# Single substitutions in a minibinder against a Hymenobacter STAS/SEC14 domain-containing protein

The target is a STAS/SEC14 domain-containing protein from Hymenobacter, and the sequence used may be one domain of it.

Target sequence: MPSRLFAPHPGHSSAPQLSDLQLLQELPHLRLLSDAATELLWADWRGPQTAATVQEGAEAVLAAVQAGGYTKLLNDNTHLTAMNVTAQEWDSIQVLPRLFSAGLQYLAWVYPSDPRGRCHTDSSVNRSPWPLVLTFEERQMALEWLWEH

The site combines strand residues, chiefly Leu132 to Phe136, with the preceding loop from Asn126 to Trp130 and a helix bearing Trp145 and Glu148. It offers both hydrophobic side chains and backbone groups available for hydrogen bonding. The binder, a 64-residue miniprotein, faces it with helices 1 and 3.

Starting binder sequence: SKKSLYRMYLRLLKKVKIFGGSKEAVEAFEKLYEKVKDMDDKESLKILQDAAQFIIFYNFYLNQ

Folding the sequences together gives this model.
Amino acid sequence: MPSRLFAPHPGHSSAPQLSDLQLLQELPHLRLLSDAATELLWADWRGPQTAATVQEGAEAVLAAVQAGGYTKLLNDNTHLTAMNVTAQEWDSIQVLPRLFSAGLQYLAWVYPSDPRGRCHTDSSVNRSPWPLVLTFEERQMALEWLWEH
Amino acid sequence: SKKSLYRMYLRLLKKVKIFGGSKEAVEAFEKLYEKVKDMDDKESLKILQDAAQFIIFYNFYLNQ
Repeated sequence: MPSRLFAPHPGHSSAPQLSDLQLLQELPHLRLLSDAATELLWADWRGPQTAATVQEGAEAVLAAVQAGGYTKLLNDNTHLTAMNVTAQEWDSIQVLPRLFSAGLQYLAWVYPSDPRGRCHTDSSVNRSPWPLVLTFEERQMALEWLWEH
Repeated sequence: SKKSLYRMYLRLLKKVKIFGGSKEAVEAFEKLYEKVKDMDDKESLKILQDAAQFIIFYNFYLNQ
């Protein structure tokens, strides 16, 4: 029956805390943490970003998905302090189809407070039909959505 | 909350408008929302998400 395919995982009634995730990689501008049991990758962007740091971080996220088989990404911009990336530079960064090809199914994009970063988020989330991307103002709502899968 | 469900619906609707391939697909998705919006929010969102993904998959891979 299809309903059994959607049953909650046995550990999800008390969802894992972000503090319980395993650190995979730490860069000056981005931390990557994971939970293999739920196939969750947390990209914790931190501080000011440039086109170079965004490109480096995007490639690190992609490499982690390729190596670890994560199907869910928390793209967390709550600690991002400045998006020093022009619209033209942002348009040249194309990662979503590559993430889907690597197996990513769901991406929760949590907005930065930086107005330019918010604009770039809005311009990006519908560039590709896959993976499924939804946007969130708060990290907890994003986590709850990801844990339903 | 129903306000959160509506926001998620609008985001999914936008994807169906961009990638769904026809106004018939959009209208079907809008009718689905009206049918499920009063169910439990998690169940409603799952139904809407699966429908949007199916519409887009059909258009992108099977009808193109």

All structures and effects on binding are computed, and none is measured. Each variant carries one substitution and is compared with the parent sequence, the best design up to that point.

## 1. Lys15→Ser

The Lys15→Ser variant is predicted to bind the target less well. In the parent, Lys15 on helix 1 hydrogen-bonds to the target's Asn126 and to the backbone of Val125 and Val133, while lying against Leu132. Serine is probably too short to reach these partners, although the variant cannot be placed reliably on the target. Lys15 stays.

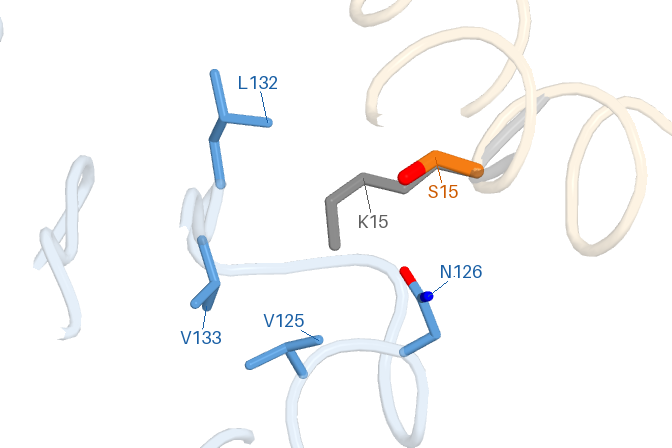
Lys15→Ser overlaid on the parent's pose, with the old side chain gray, the new one orange, and target Val125, Asn126, Leu132 and Val133 blue. The close-ups each come from a single predicted structure, whose polar contacts are dashed; some don't hold up in repeat predictions, and the text doesn't count them.

## 2. Gln49→Leu

After Gln49→Leu, the binder is expected to hold the target about as tightly as the parent sequence does. Gln49 on helix 3 touches the target's Leu132 and Trp145 and hydrogen-bonds to Trp145 and His149. Leucine gives up those bonds and rests against target Leu134 and Trp145. The binder shifts, and its Lys42 switches salt-bridge partners from target Glu148 to Glu144. Gains and losses may cancel, and the parent is retained.

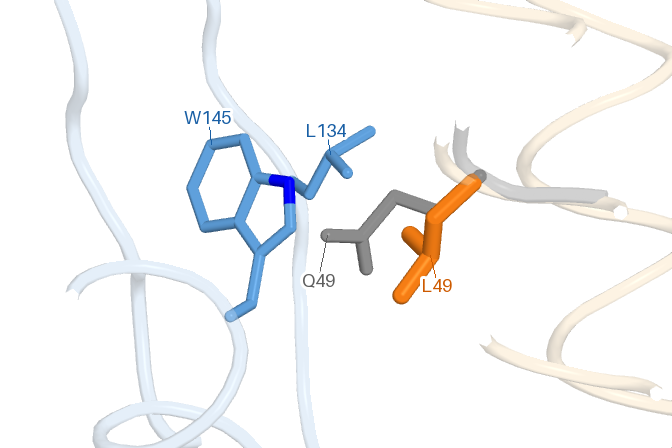
Gln49→Leu near target Leu134 and Trp145, with the parent overlaid on the new pose.

## 3. Arg11→Tyr

Arg11→Tyr on the binder lowers predicted binding relative to the parent. Arg11 on helix 1 hydrogen-bonds to the target's Thr135. A rigid aromatic ring may fit poorly beside this strand, but the variant's placement is too uncertain to show what tyrosine does. The substitution is dropped.

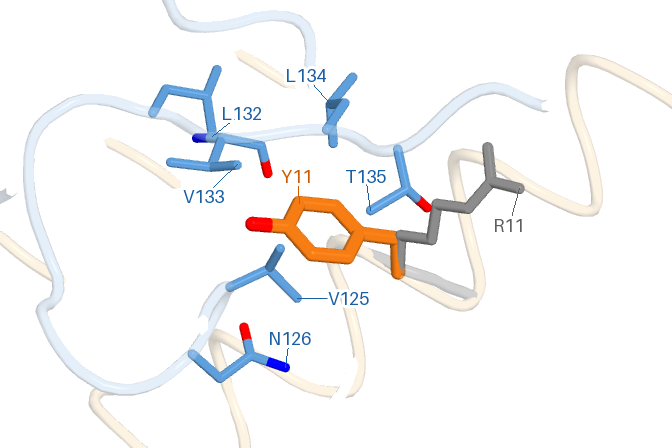
Arg11→Tyr overlaid on the parent's pose, with target Val125, Asn126 and Leu132 to Thr135.

## 4. Gln53→Ile

Gln53→Ile amounts to a predicted improvement. Glutamine at this helix 3 position lies against the target's Trp130 and Leu132, whereas isoleucine meets Trp145 in a shifted pose. Binder Arg11 loses its bond to target Thr135 and settles against Tyr111, pairing with Glu137 close to the positively charged Arg118. A nonpolar residue plausibly suits the hydrophobic surface facing position 53, though the rearrangement may also contribute. Ile53 is carried forward.

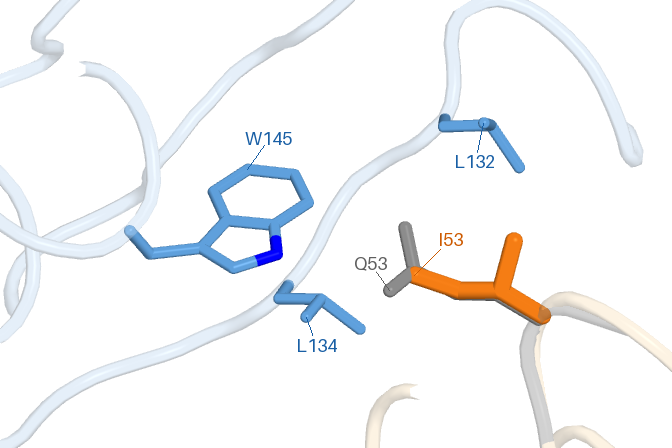
Gln53→Ile near target Leu132, Leu134 and Trp145, with the parent overlaid on the new pose.

## 5. Ile18→Tyr

The Ile18→Tyr variant is expected to bind less well than the new parent. Both side chains reach from helix 1 to the target's Asn126, so the contacts do not explain the difference. Ile18 is kept.

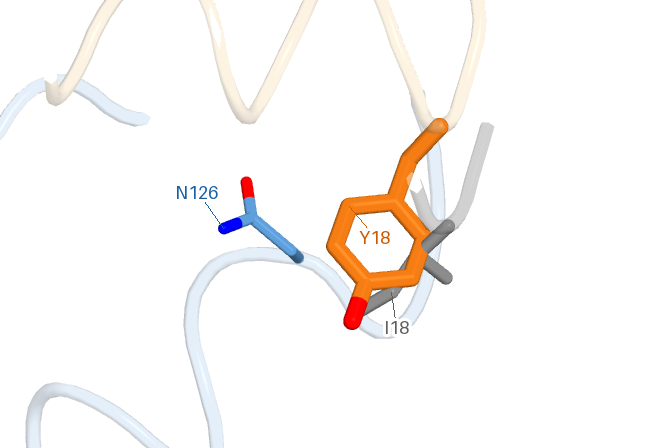
Ile18→Tyr beside target Asn126.

## 6. Ser4→Lys

After Ser4→Lys, the binder's modelled grip is about the same as the parent's. Ser4, early in helix 1, has no consistent partner on the target, while lysine forms a salt bridge with target Glu138. Exposed ion pairs often add little because water competes for both charges, which may apply here. The parent is unchanged.

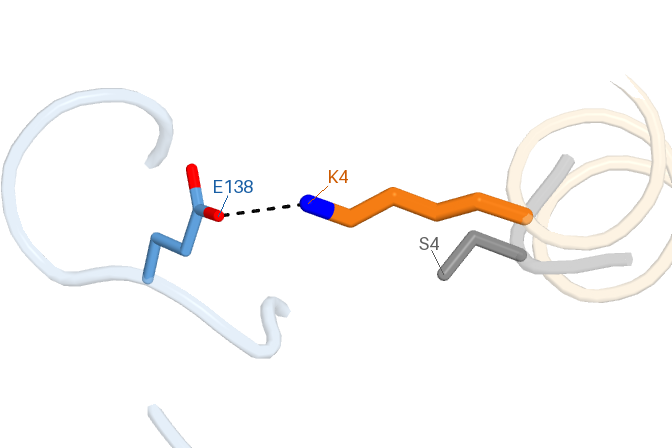
Ser4→Lys beside target Glu138.

## 7. Gln49→Phe

With Gln49→Phe on the binder, computed binding goes down. In the current parent, Gln49 touches the target's Leu134. Phenylalanine instead meets target Tyr106, Leu132, Trp145 and His149, and the binder moves, taking its Arg11 away from target Tyr111. The bulky ring may impose a less favorable overall fit despite its broader contact. Gln49 remains.

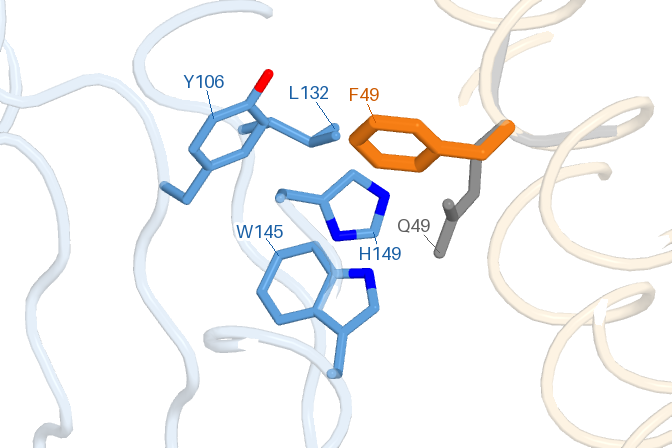
Gln49→Phe among target Tyr106, Leu132, Trp145 and His149, with the parent overlaid on the new pose.

## 8. Phe57→Lys

The predicted result of Phe57→Lys is an improvement. Phe57 on helix 3 rests on the target's Trp130. Lysine preserves that contact and adds a hydrogen bond to target Tyr106, although binder Tyr61 loses touch with Trp130. Lysine may suit this spot because its hydrocarbon stem can lie along a ring while its amine reaches a polar partner or water. Lys57 joins Ile53 in the parent sequence.

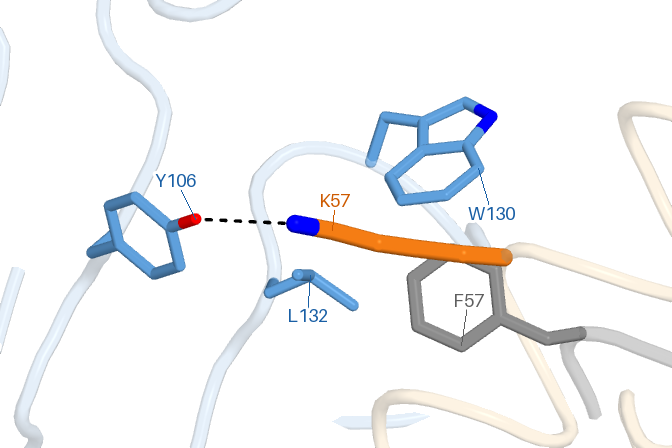
Phe57→Lys with target Tyr106, Trp130 and Leu132.

## 9. Ile56→Leu

The Ile56→Leu variant is predicted to bind far worse. Ile56 on helix 3 only grazes the target's Pro129, Trp130 and Leu132, and leucine retains just the light contact with Leu132. Binder Ile53 gains contact with that same residue, while binder Phe60 leaves target Pro129. Altered branching may disturb how the helix sits against the loop, though these changes seem modest for so large a loss. Ile56 is retained.

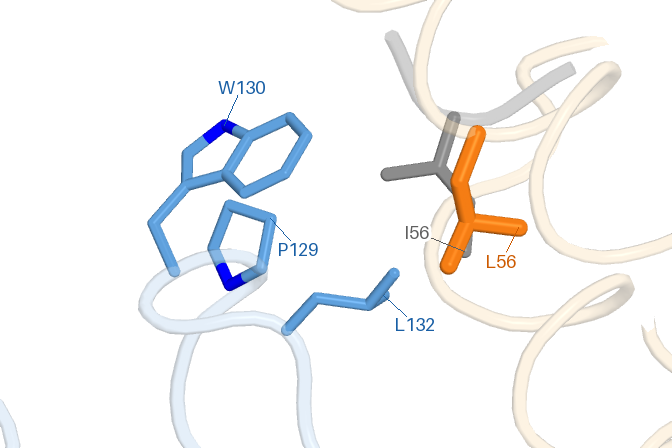
Ile56→Leu with target Pro129, Trp130 and Leu132.

## 10. Phe19→Asn

After Phe19→Asn, the binder is expected to hold the target much more loosely than the parent does. Phe19 on helix 1 covers the target's loop at Asn126, Ser128 and Pro129. No dependable bound arrangement emerges for the variant, but a small polar amide probably cannot replace the ring's broad surface. Phe19 stays.

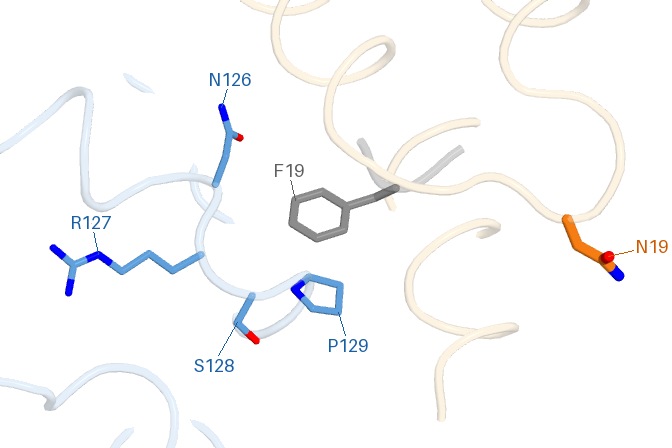
Phe19→Asn overlaid on the parent's pose, with target Asn126, Arg127, Ser128 and Pro129.

## 11. Met39→Asp

Met39→Asp on the binder reduces predicted binding. Neither residue at this loop position engages the target consistently, so the interface offers no explanation. An effect on the binder's own fold is possible. Met39 is kept.

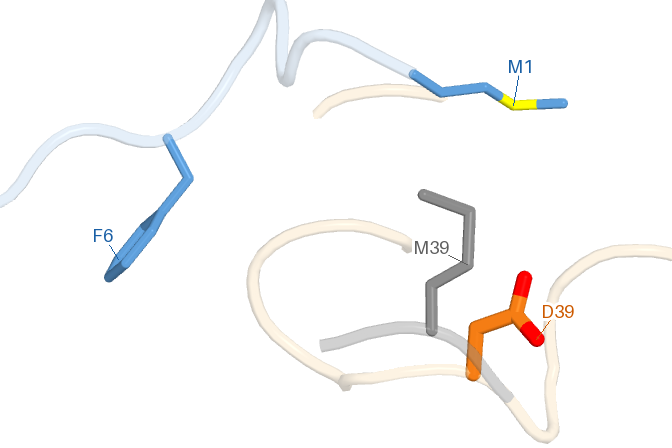
Met39→Asp with target Met1 and Phe6.

## 12. Ile53→Leu

Ile53→Leu is a large predicted setback. Isoleucine touches the target's Trp145, whereas leucine touches Leu132. Binder Lys57 loses its hydrogen bond to target Tyr106, and binder Phe60 parts from target Pro129. Relief of a like-charge pairing between binder Asp50 and target Glu148 apparently does not compensate. Shape therefore seems to matter here alongside hydrophobicity, and Ile53 remains.

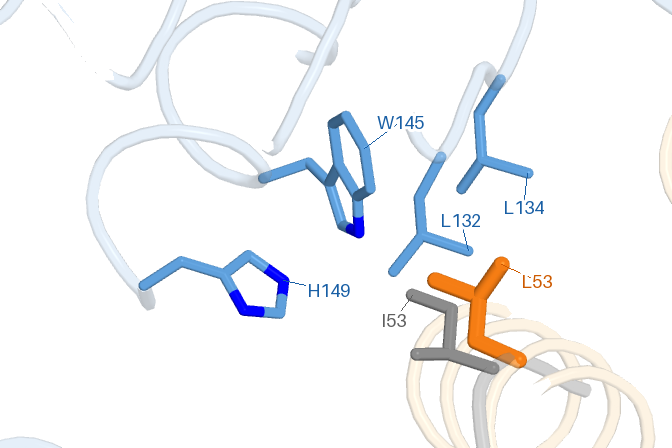
Ile53→Leu with target Leu132, Leu134, Trp145 and His149.

## 13. Arg11→Pro

The Arg11→Pro variant binds far worse in the prediction. In this parent, Arg11 lies against and hydrogen-bonds to the target's Tyr111, and forms a salt bridge with Glu137 near Arg118. Proline merely brushes target Thr135, and binder Arg7 now approaches the like-charged Arg118. Lacking a backbone amide hydrogen, proline may also distort helix 1. The substitution is not kept.

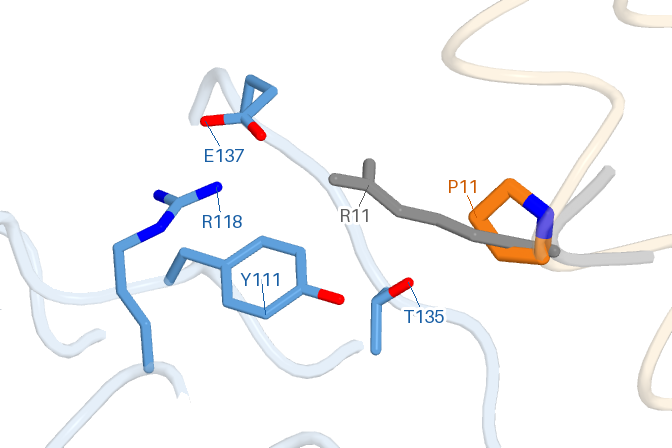
Arg11→Pro with target Tyr111, Arg118, Thr135 and Glu137.

## 14. Ile18→Arg

After Ile18→Arg, the modelled hold on the target is much looser than the parent's. Arginine maintains isoleucine's contact with target Asn126 and adds a hydrogen bond to its backbone, so the contacts leave the loss unexplained. Together with the tyrosine result, this suggests a preference for a compact nonpolar residue. Ile18 stays.

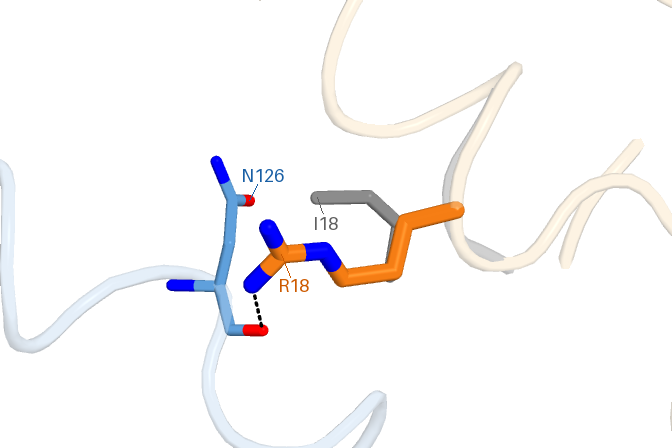
Ile18→Arg beside target Asn126.

## 15. Lys15→Tyr

With Lys15→Tyr on the binder, predicted binding falls sharply. Lys15 here touches the target's Leu134 and still bonds to Asn126 and the backbone of Val125 and Val133. The variant has no reliable position on the target. Since both a small and a large hydroxyl-bearing residue fare worse, the site probably favors lysine's flexible reach and its amine, which can donate several hydrogen bonds at once. Lys15 is retained.

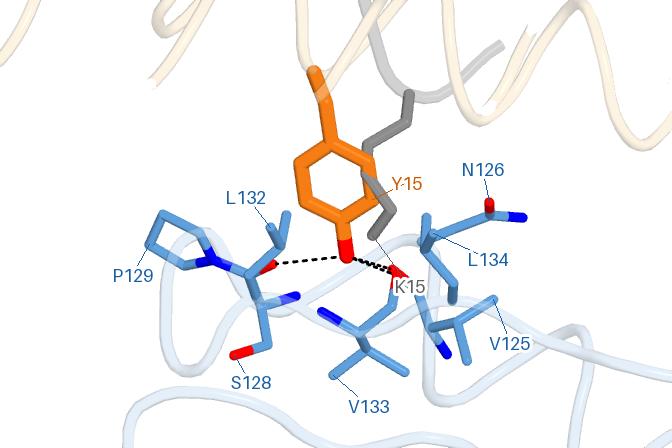
Lys15→Tyr with target Val125, Asn126, Ser128, Pro129 and Leu132 to Leu134.

## 16. Leu12→Ile

The computed result of Leu12→Ile is a major setback. Leu12 on helix 1 makes light contact with the target's Leu134, and isoleucine makes no lasting contact. That alone hardly accounts for the size of the effect, but branching next to the backbone may also unsettle the helix or its packing. Leu12 is kept.

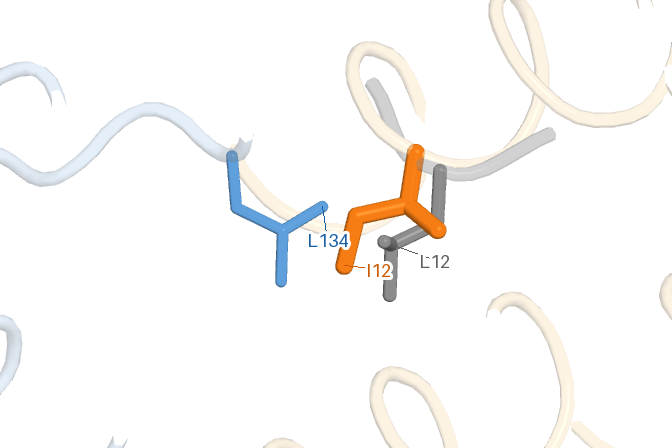
Leu12→Ile beside target Leu134.

## 17. Arg11→Gln

The Arg11→Gln variant is predicted to bind the target far better. Arginine's contacts with target Tyr111 and Glu137 disappear, as does its proximity to Arg118. Glutamine lies against target Leu134 and Thr135 and hydrogen-bonds to both the backbone and side chain of Thr135.

As the pose shifts, binder Met8 meets target Phe136, binder Lys15 meets target Leu132, and binder Gln49 leaves target Leu134. Target Glu148 pairs with binder Lys42 in place of Lys46 and is no longer close to binder Asp50. Removing charge repulsion is unlikely to be the whole explanation, because tyrosine and proline are also neutral. The amide's fit to the strand probably matters too. Gln11 is carried forward.

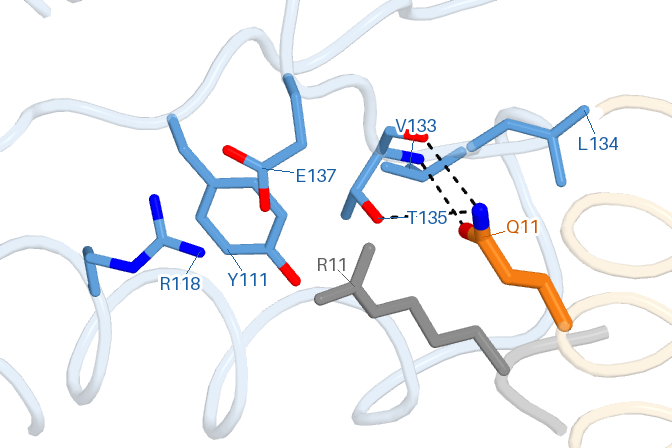
Arg11→Gln with target Tyr111, Arg118, Val133, Leu134, Thr135 and Glu137.

## Final design and interface preferences

The best design combines Arg11→Gln, Gln53→Ile and Phe57→Lys. It is predicted to bind far better than the starting sequence, and its interface is modelled with confidence.

Final binder sequence: SKKSLYRMYLQLLKKVKIFGGSKEAVEAFEKLYEKVKDMDDKESLKILQDAAIFIIKYNFYLNQ

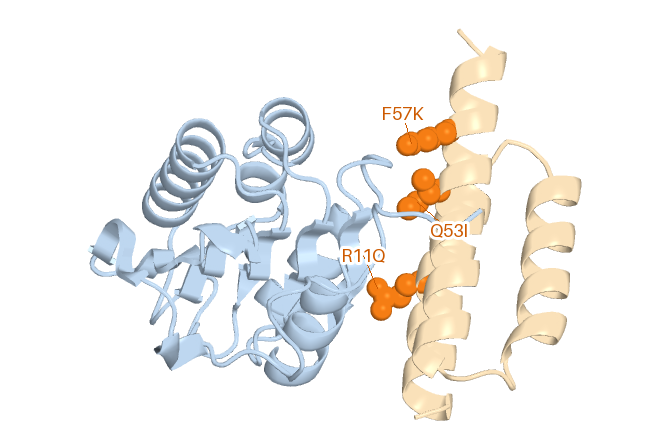
The final complex, with the target pale blue, the binder pale orange and the side chains that differ from the start as orange spheres.

On binder helix 1, the predictions favor polar side chains that reach the target's backbone: glutamine at 11 for Thr135, which binder Arg7 also engages, and lysine at 15 for Val125 and Val133. Nonpolar residues flank them. Binder Met8 and Leu12 cover target Leu134, while a compact Ile18 and an aromatic Phe19 meet the target's loop around Asn126.

On helix 3, they favor isoleucine at 53 and 56 and lysine at 57. All three rest on target Trp130 in the final model, where the earlier bond to target Tyr106 is absent. Binder Gln49 hydrogen-bonds to target Trp145 and His149, though leucine is tolerated in the starting sequence, and binder Lys42 pairs with target Glu148.

The predictions disfavor serine or tyrosine at binder position 15, tyrosine or proline at 11, larger residues at 18, asparagine at 19, aspartate at 39 and phenylalanine at 49. Exchanging leucine and isoleucine at 12, 53 or 56 carries a large predicted cost despite their similar chemistry. Overall, side-chain shape and well-placed hydrogen bonds appear to matter more than added contacts.